The bacterial ribosomal silencing factor RsfS posed a problem of mixed chemistry. Its site placed aromatic and aliphatic side chains beside charged ones, so a binder had to cover greasy surface without stranding charges away from water or a partner.

Target sequence: MNSSKLSKFIAKSMDGKKAENIIIINLKKIKNSVTDYFVLATGNSNIHIESIANGIEYDVFKKFNEKPWNKEGVNNSEWVLIDFINVVAHIFNPDTRETYNLEKLWGDGDLINNNNEKK

Starting nanobody: EVQLVESGGGLVQPGGSLTLSCAASGSTISDYVMAWYRQAPGKKRELVAGIRDDERPVYMDSVKGRFTISRDNAKNSVYLQMNSLRAEDTAVYYCAAMPLRRATRGFGYWGQGTLVTVSS

Computed backbone of the complex, before any changes:
Amino acid sequence: MNSSKLSKFIAKSMDGKKAENIIIINLKKIKNSVTDYFVLATGNSNIHIESIANGIEYDVFKKFNEKPWNKEGVNNSEWVLIDFINVVAHIFNPDTRETYNLEKLWGDGDLINNNNEKK
Amino acid sequence: EVQLVESGGGLVQPGGSLTLSCAASGSTISDYVMAWYRQAPGKKRELVAGIRDDERPVYMDSVKGRFTISRDNAKNSVYLQMNSLRAEDTAVYYCAAMPLRRATRGFGYWGQGTLVTVSS
């Protein structure tokens, strides 16, 4: 499956669950990266993060008949990771996103803000 | 599995310099994003600097121009050169590694930390 198409679909799924600050990071330029894209988003509560994560799994399966290779953090939802091999979704609470700052570590300035803020 | 050991912390006067070292064992650091984080008393842990294998470091604005991160793959080590130190740089400094080749939450591997105290 096309990794760019999957990354945009995941970002759209996140937006449908009202995730905030949705960003796609293109990792194809980075030597030795094992995935093509990260898709980052913020949820406001443990329940919201879980809802975003479950929505991604449901939507990707419904659209593409694909299940994640791996998941981490679903039960203690400060940071949930869903690994589809060539795209990895990361859903954070706000504090955890700020602390670890993956967009700084992986962003060479080519971050894609996938959603216009609709307000 | 990578194990990380920091060293080089200590007491230094404002305006002084220190070099922190992070020695890795068990795996080669070329497979990881390496970073320094710090945690001041009563504050959240925060990113200081990071470096990937492509040699382009990143810095938080609070340290840019004063701190330099580097890696030496042959010695399996990462360094943080800290210049023009300020009282606000007082913290426990942690070396961390995030795998490039396996998606996992957070940095999977952390050192025990080394204390830097900037005080007159």

Every structure here was predicted, and every outcome was computed from the modelled interface rather than measured. Numbering is sequential along each chain, not by an antibody scheme, and residues belong to the binder unless marked as the target's. Each variant was built on the best design so far, called the parent.

## Variant 1

In V58->A/Y59->W/R101->F, the old V58 had rested on target K104 and L105, Y59 had made a backbone hydrogen bond to that lysine, and R101 had grazed target N32 and V34. Given these swaps, predicted binding stayed level. F101 in CDR3 reached target W79, Y100 and W106, but the pose shifted and framework Y37 left target Y100. Gains and losses may have cancelled.

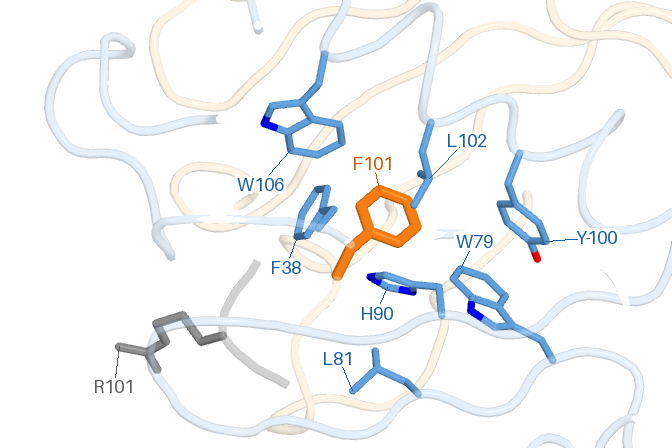
R101->F near target W79, Y100 and W106, with the old side chain gray, the new one orange and target residues blue. Dashes in these pictures mark polar contacts in a single prediction; a bond that most other predictions lack is treated as absent in the text.

## Variant 2

Before R52->V/A103->V/G108->Q, R52 in CDR2 had formed a salt bridge with target D108, A103 had touched target L81, D83 and V88, and G108 had no steady partner. This binder was a comparable hit to the parent in the prediction. V52 lay against target L105 and W106, and V103 added target V34, so nonpolar contact perhaps offset the lost bridge.

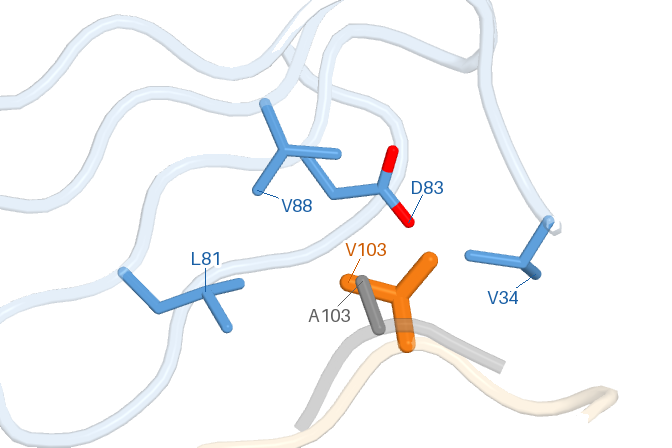
A103->V beside target V34, L81, D83 and V88.

## Variant 3

V58->N/M98->G/R101->Y changed the valine on target K104 and L105, the CDR3 methionine on target W106, and the arginine near target V34. The binder ended up with worse predicted binding. No reliable pose emerged, leaving the loss of two hydrophobic side chains as only a possible cause.

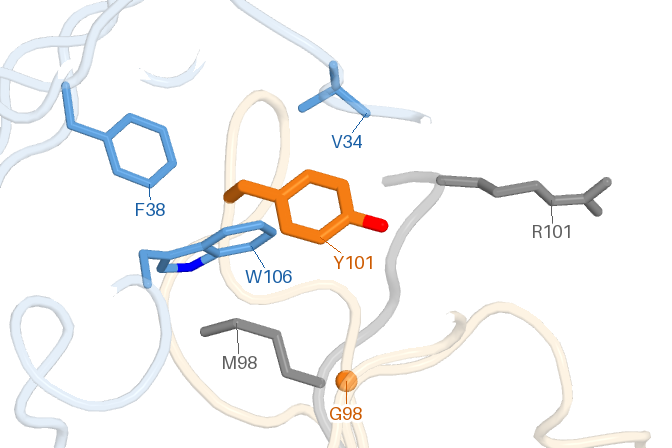
R101->Y and M98->G with target V34, F38 and W106.

## Variant 4

D53->A/D54->L/R56->K altered CDR2, where D53 had brushed target N32 and the other two had sat near target D108. Modelled binding held level. A53 settled against target N32, L54 skimmed it, and K56 found no lasting partner. Removing the like-charge pairing of D54 with target D108 brought no evident net benefit.

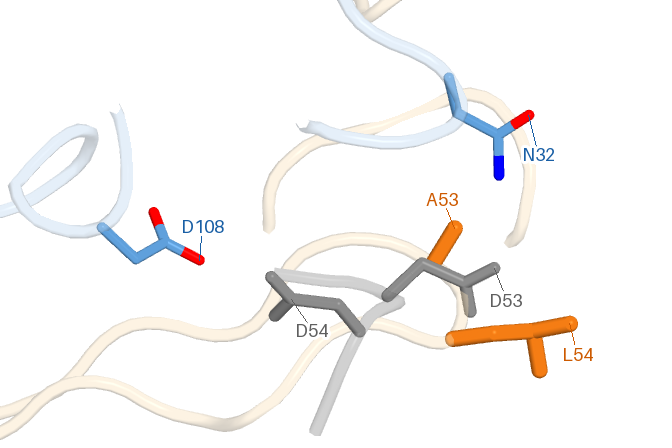
D54->L and D53->A with target N32 and D108.

## Variant 5

Of the residues replaced in P57->I/F107->L/G108->A, only F107 in CDR3 had a steady contact, with target L105. The binder with these swaps was a stronger predicted hit and became the parent. In a shifted pose, L107 lay on target strand residues E72, W79 and L81, A108 met target Y100, and I57 remained free. Framework K44 also paired with target E98. The smaller leucine and added methyl group may have reseated the loop, though no swap was tested alone.

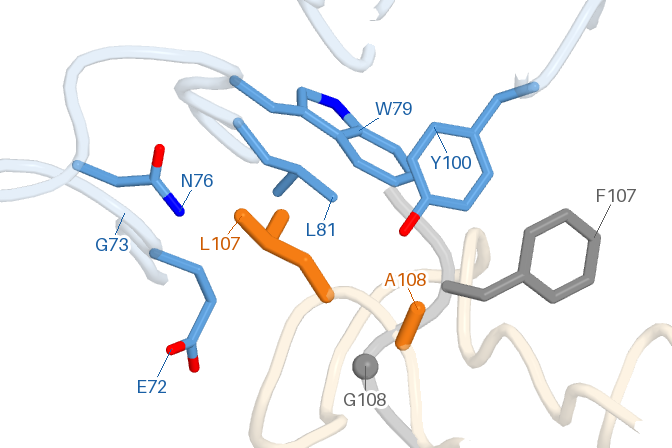
F107->L and G108->A with target E72, W79, L81 and Y100.

## Variant 6

Ahead of R52->H/T104->Y/G106->Y, R52 had engaged target L105, W106 and D108, T104 had grazed target E72, and the G106 backbone had hydrogen-bonded to that glutamate. The binder came out binding worse in the model. H52 lacked the salt bridge, and Y106 covered target E72, L81 and D83 as the pose moved. L100 lost target W79 and L102, suggesting that added bulk displaced CDR3.

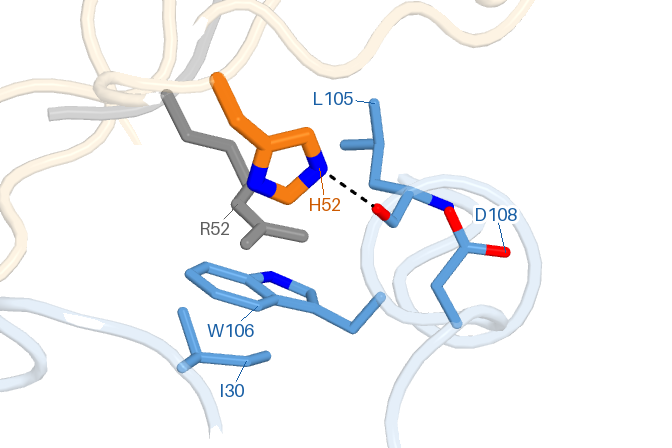
R52->H with target I30, L105, W106 and D108.

## Variant 7

L107->H replaced only the leucine lying on target E72, W79 and L81. Predicted binding dropped. H107 held no steady contact, and neighbouring G106 lost its backbone hydrogen bond to target E72. A polar ring probably suited this largely greasy patch less well than leucine did.

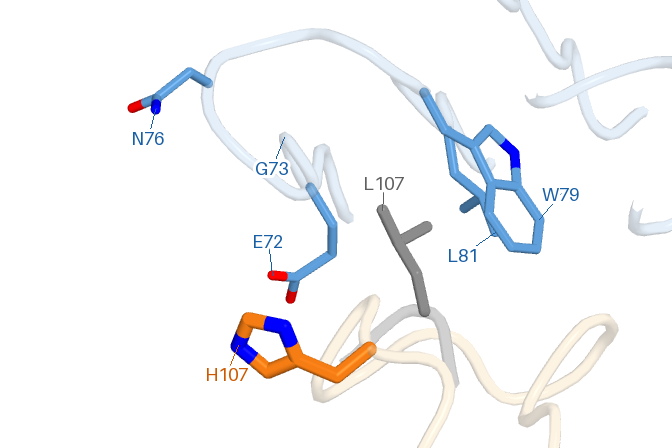
L107->H near target E72, W79 and L81.

## Variant 8

R52->D/L100->M/G106->H replaced the arginine paired with target D108, the leucine on target W79, L102 and W106, and the glycine bonded to target E72. The result was a far weaker predicted hit than the parent, with no trustworthy pose. An acid near target D108 could have been repelled, but no contacts were available to confirm this.

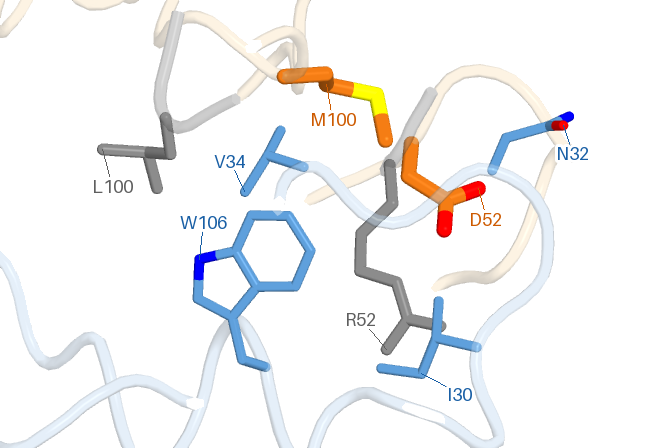
L100->M and R52->D with target I30, N32, V34 and W106.

## Variant 9

D54->I changed a CDR2 aspartate that had leaned on target I30. With this swap, the binder was predicted to bind worse. I54 made no stable contact, and farther away L100 slipped off target W79 and L102. A greasier side chain did not guarantee packing, and the contacts left the distant change unexplained.

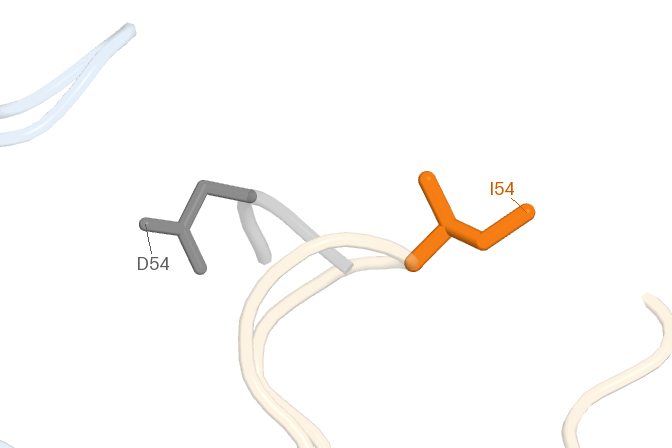
D54->I, with no target residue close enough to draw.

## Variant 10

In D54->E/V58->S/R105->G, the outgoing D54 had touched target I30, V58 had covered target K104 and L105, and R105 had skimmed target E72. Computed binding fell. E54 lost its contact, while S58 hydrogen-bonded to the backbone of target K104 but gave up target L105. The G106 bond to target E72 also disappeared. Any of these losses could have contributed.

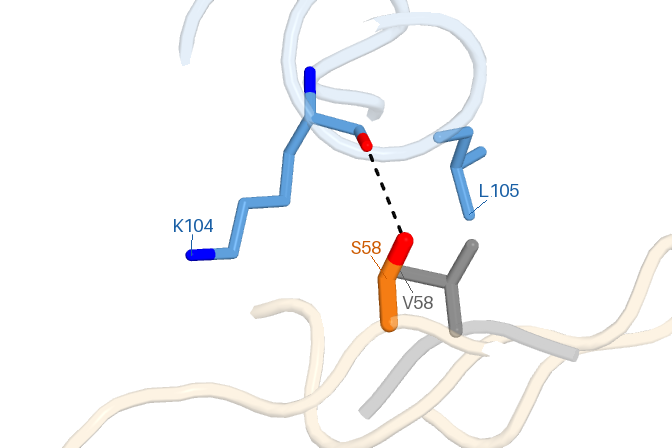
V58->S beside target K104 and L105.

## Variant 11

R101->L exchanged a CDR3 arginine that had hydrogen-bonded to target S33 and rested on target V34. This binder was a stronger hit in the prediction and became the parent. L101 kept target V34 and reached target F38. The lone swap earned the credit, probably because leucine could join these nonpolar side chains without burying a charge.

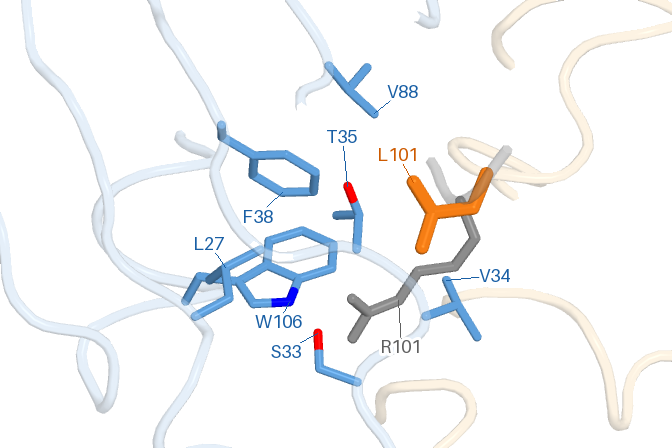
R101->L with target S33, V34 and F38.

## Variant 12

Before R52->I/L100->R/L101->P, R52 had held target L105, W106 and D108, L100 had touched target W79 and W106, and L101 had lain on target V34 and F38. The binder ended up binding better in the model and was carried forward. I52 covered target L105 and W106 without a salt bridge, and R100 made only glancing contacts. P101 nestled among target V34, T35, F38 and V88, while M98 and P99 took over target W79. Proline may have fixed a well-fitting loop shape, although its share was not isolated.

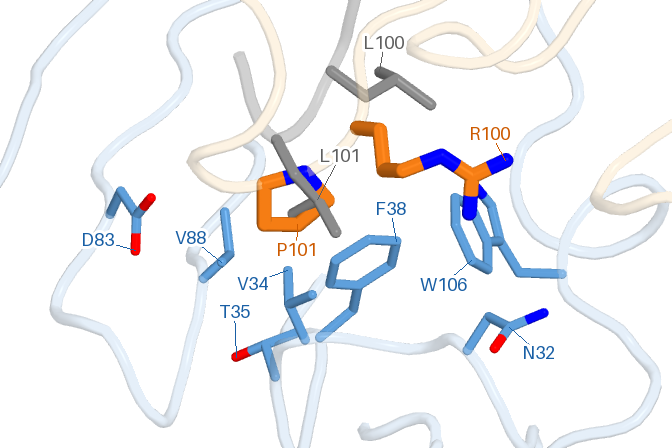
L101->P and L100->R with target V34, T35, F38, V88 and W106.

## Variant 13

I52->T/Y59->P/R100->S changed the isoleucine on target L105 and W106, the tyrosine grazing target K104, and the arginine grazing target N32 and W106. Predicted binding dropped sharply. The pose moved, T52 only brushed target L105, and P59 and S100 had no steady partners. Lost nonpolar cover at position 52 was one plausible cause, and altered backbone shape another.

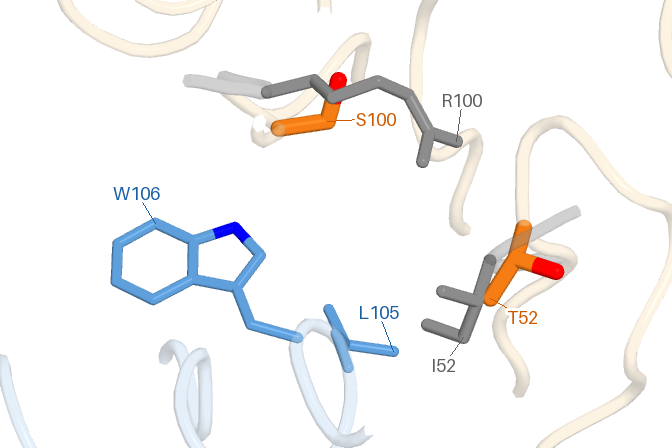
I52->T and R100->S with target L105 and W106.

## Variant 14

In Y59->Q/R102->Y/A108->I, the old Y59 had skimmed target K104 and A108 had touched target Y100. R102 had bridged to target D83, hydrogen-bonded to the backbones of target V34 and I85, and lain on target W69. This was a much weaker predicted hit than the parent. Y102 retained only packing on target V34, and I108 reached target W79 as M98 lost it. Both the broken polar network and crowding may have mattered.

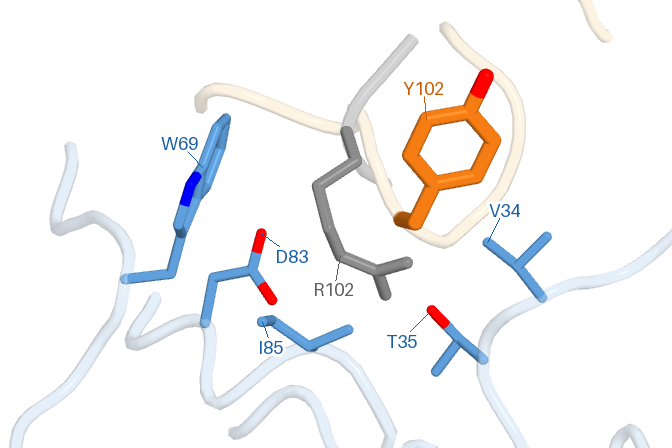
R102->Y with target V34, W69, D83 and I85.

## Variant 15

V58->I/R102->S/R105->G replaced the valine on target K104 and L105, the arginine paired with target D83, and the arginine near target E72. The binder finished with far worse computed binding. I58 kept the same partners and G105 stayed peripheral, but S102 scarcely reached the target, and M98 and P99 left target W79. Serine was probably too short to stand in for arginine.

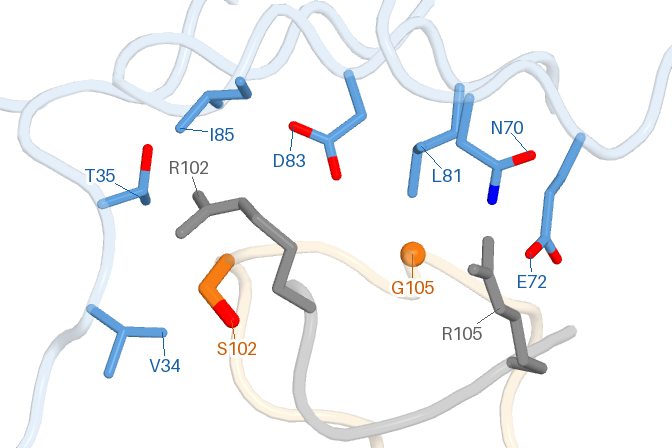
R102->S and R105->G with target V34, E72, D83 and I85.

## Variant 16

R100->P swapped a CDR3 arginine in only light contact with target N32 and W106. Modelled binding fell steeply. P100 had no steady partner, and M98 lost target W79, I52 lost target L105, and R56 lost its salt bridge to target D108. Three consecutive prolines likely forced an unsuitable loop shape, a reminder that a lightly contacting residue can matter through its backbone.

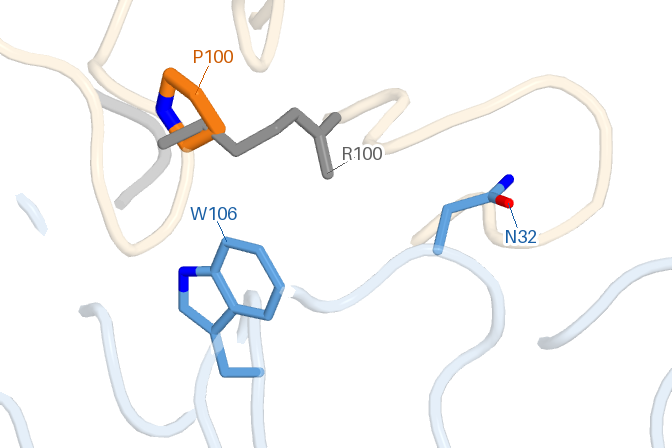
R100->P near target N32 and W106.

## Variant 17

P101->R/R102->S/R105->G removed the proline among target V34, T35, F38 and V88, along with the arginines at target D83 and near target E72. The binder was predicted to be a far weaker hit. R101 took over the salt bridge to target D83 and S102 hydrogen-bonded to the same acid, but position 101 lost target F38 and V88, and P99 left target W79 and L81. New polar bonds apparently could not repay the lost packing.

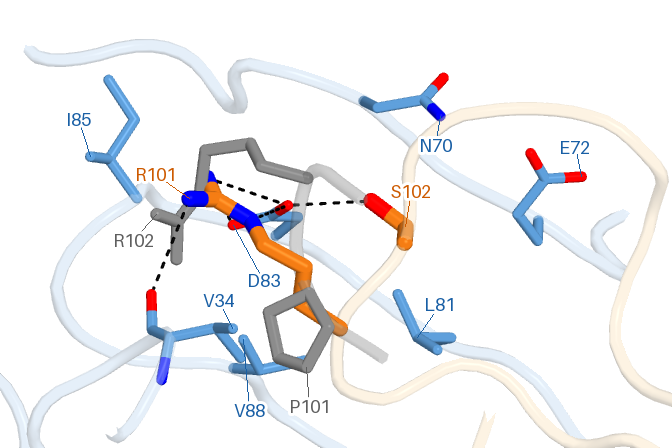
P101->R and R102->S with target V34, L81, D83 and V88.

## The final design and what RsfS wanted

Variant 12 was the best overall, with far better predicted binding than the start. It carried R52->I/P57->I/L100->R/R101->P/F107->L/G108->A.

Final sequence: EVQLVESGGGLVQPGGSLTLSCAASGSTISDYVMAWYRQAPGKKRELVAGIIDDERIVYMDSVKGRFTISRDNAKNSVYLQMNSLRAEDTAVYYCAAMPRPRATRGLAYWGQGTLVTVSS

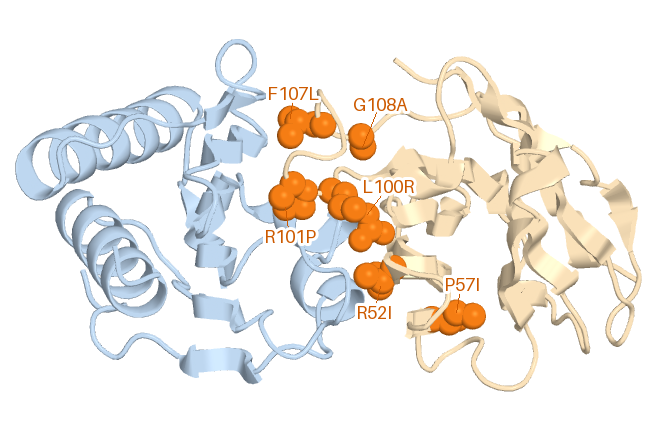
The final complex, with the target pale blue, the binder pale orange and side chains that differ from the start as orange spheres.

The predictions favored compact nonpolar side chains in CDR3: proline or leucine at 101 against target V34 and F38, leucine at 107 on target W79 and L81, and alanine at 108 on target Y100, supported by M98 and P99. Hydrophobic V33, L47, I52 and V58 covered the target helix around L105, while aromatic Y37 and W110 held target Y100.

Among polar contacts, they favored arginine at 102 reaching target D83 and nearby backbone, and glycine at 106 bonding to target E72, although both were changed only alongside other swaps. The salt bridge at 52 was dispensable when an aliphatic residue took its place.

Single swaps argued against histidine at 107, isoleucine at 54 and especially proline at 100. Combined swaps argued, less directly, against smaller polar residues at 52, polar ones at 58, bulk at 106 and restoring arginine at 101.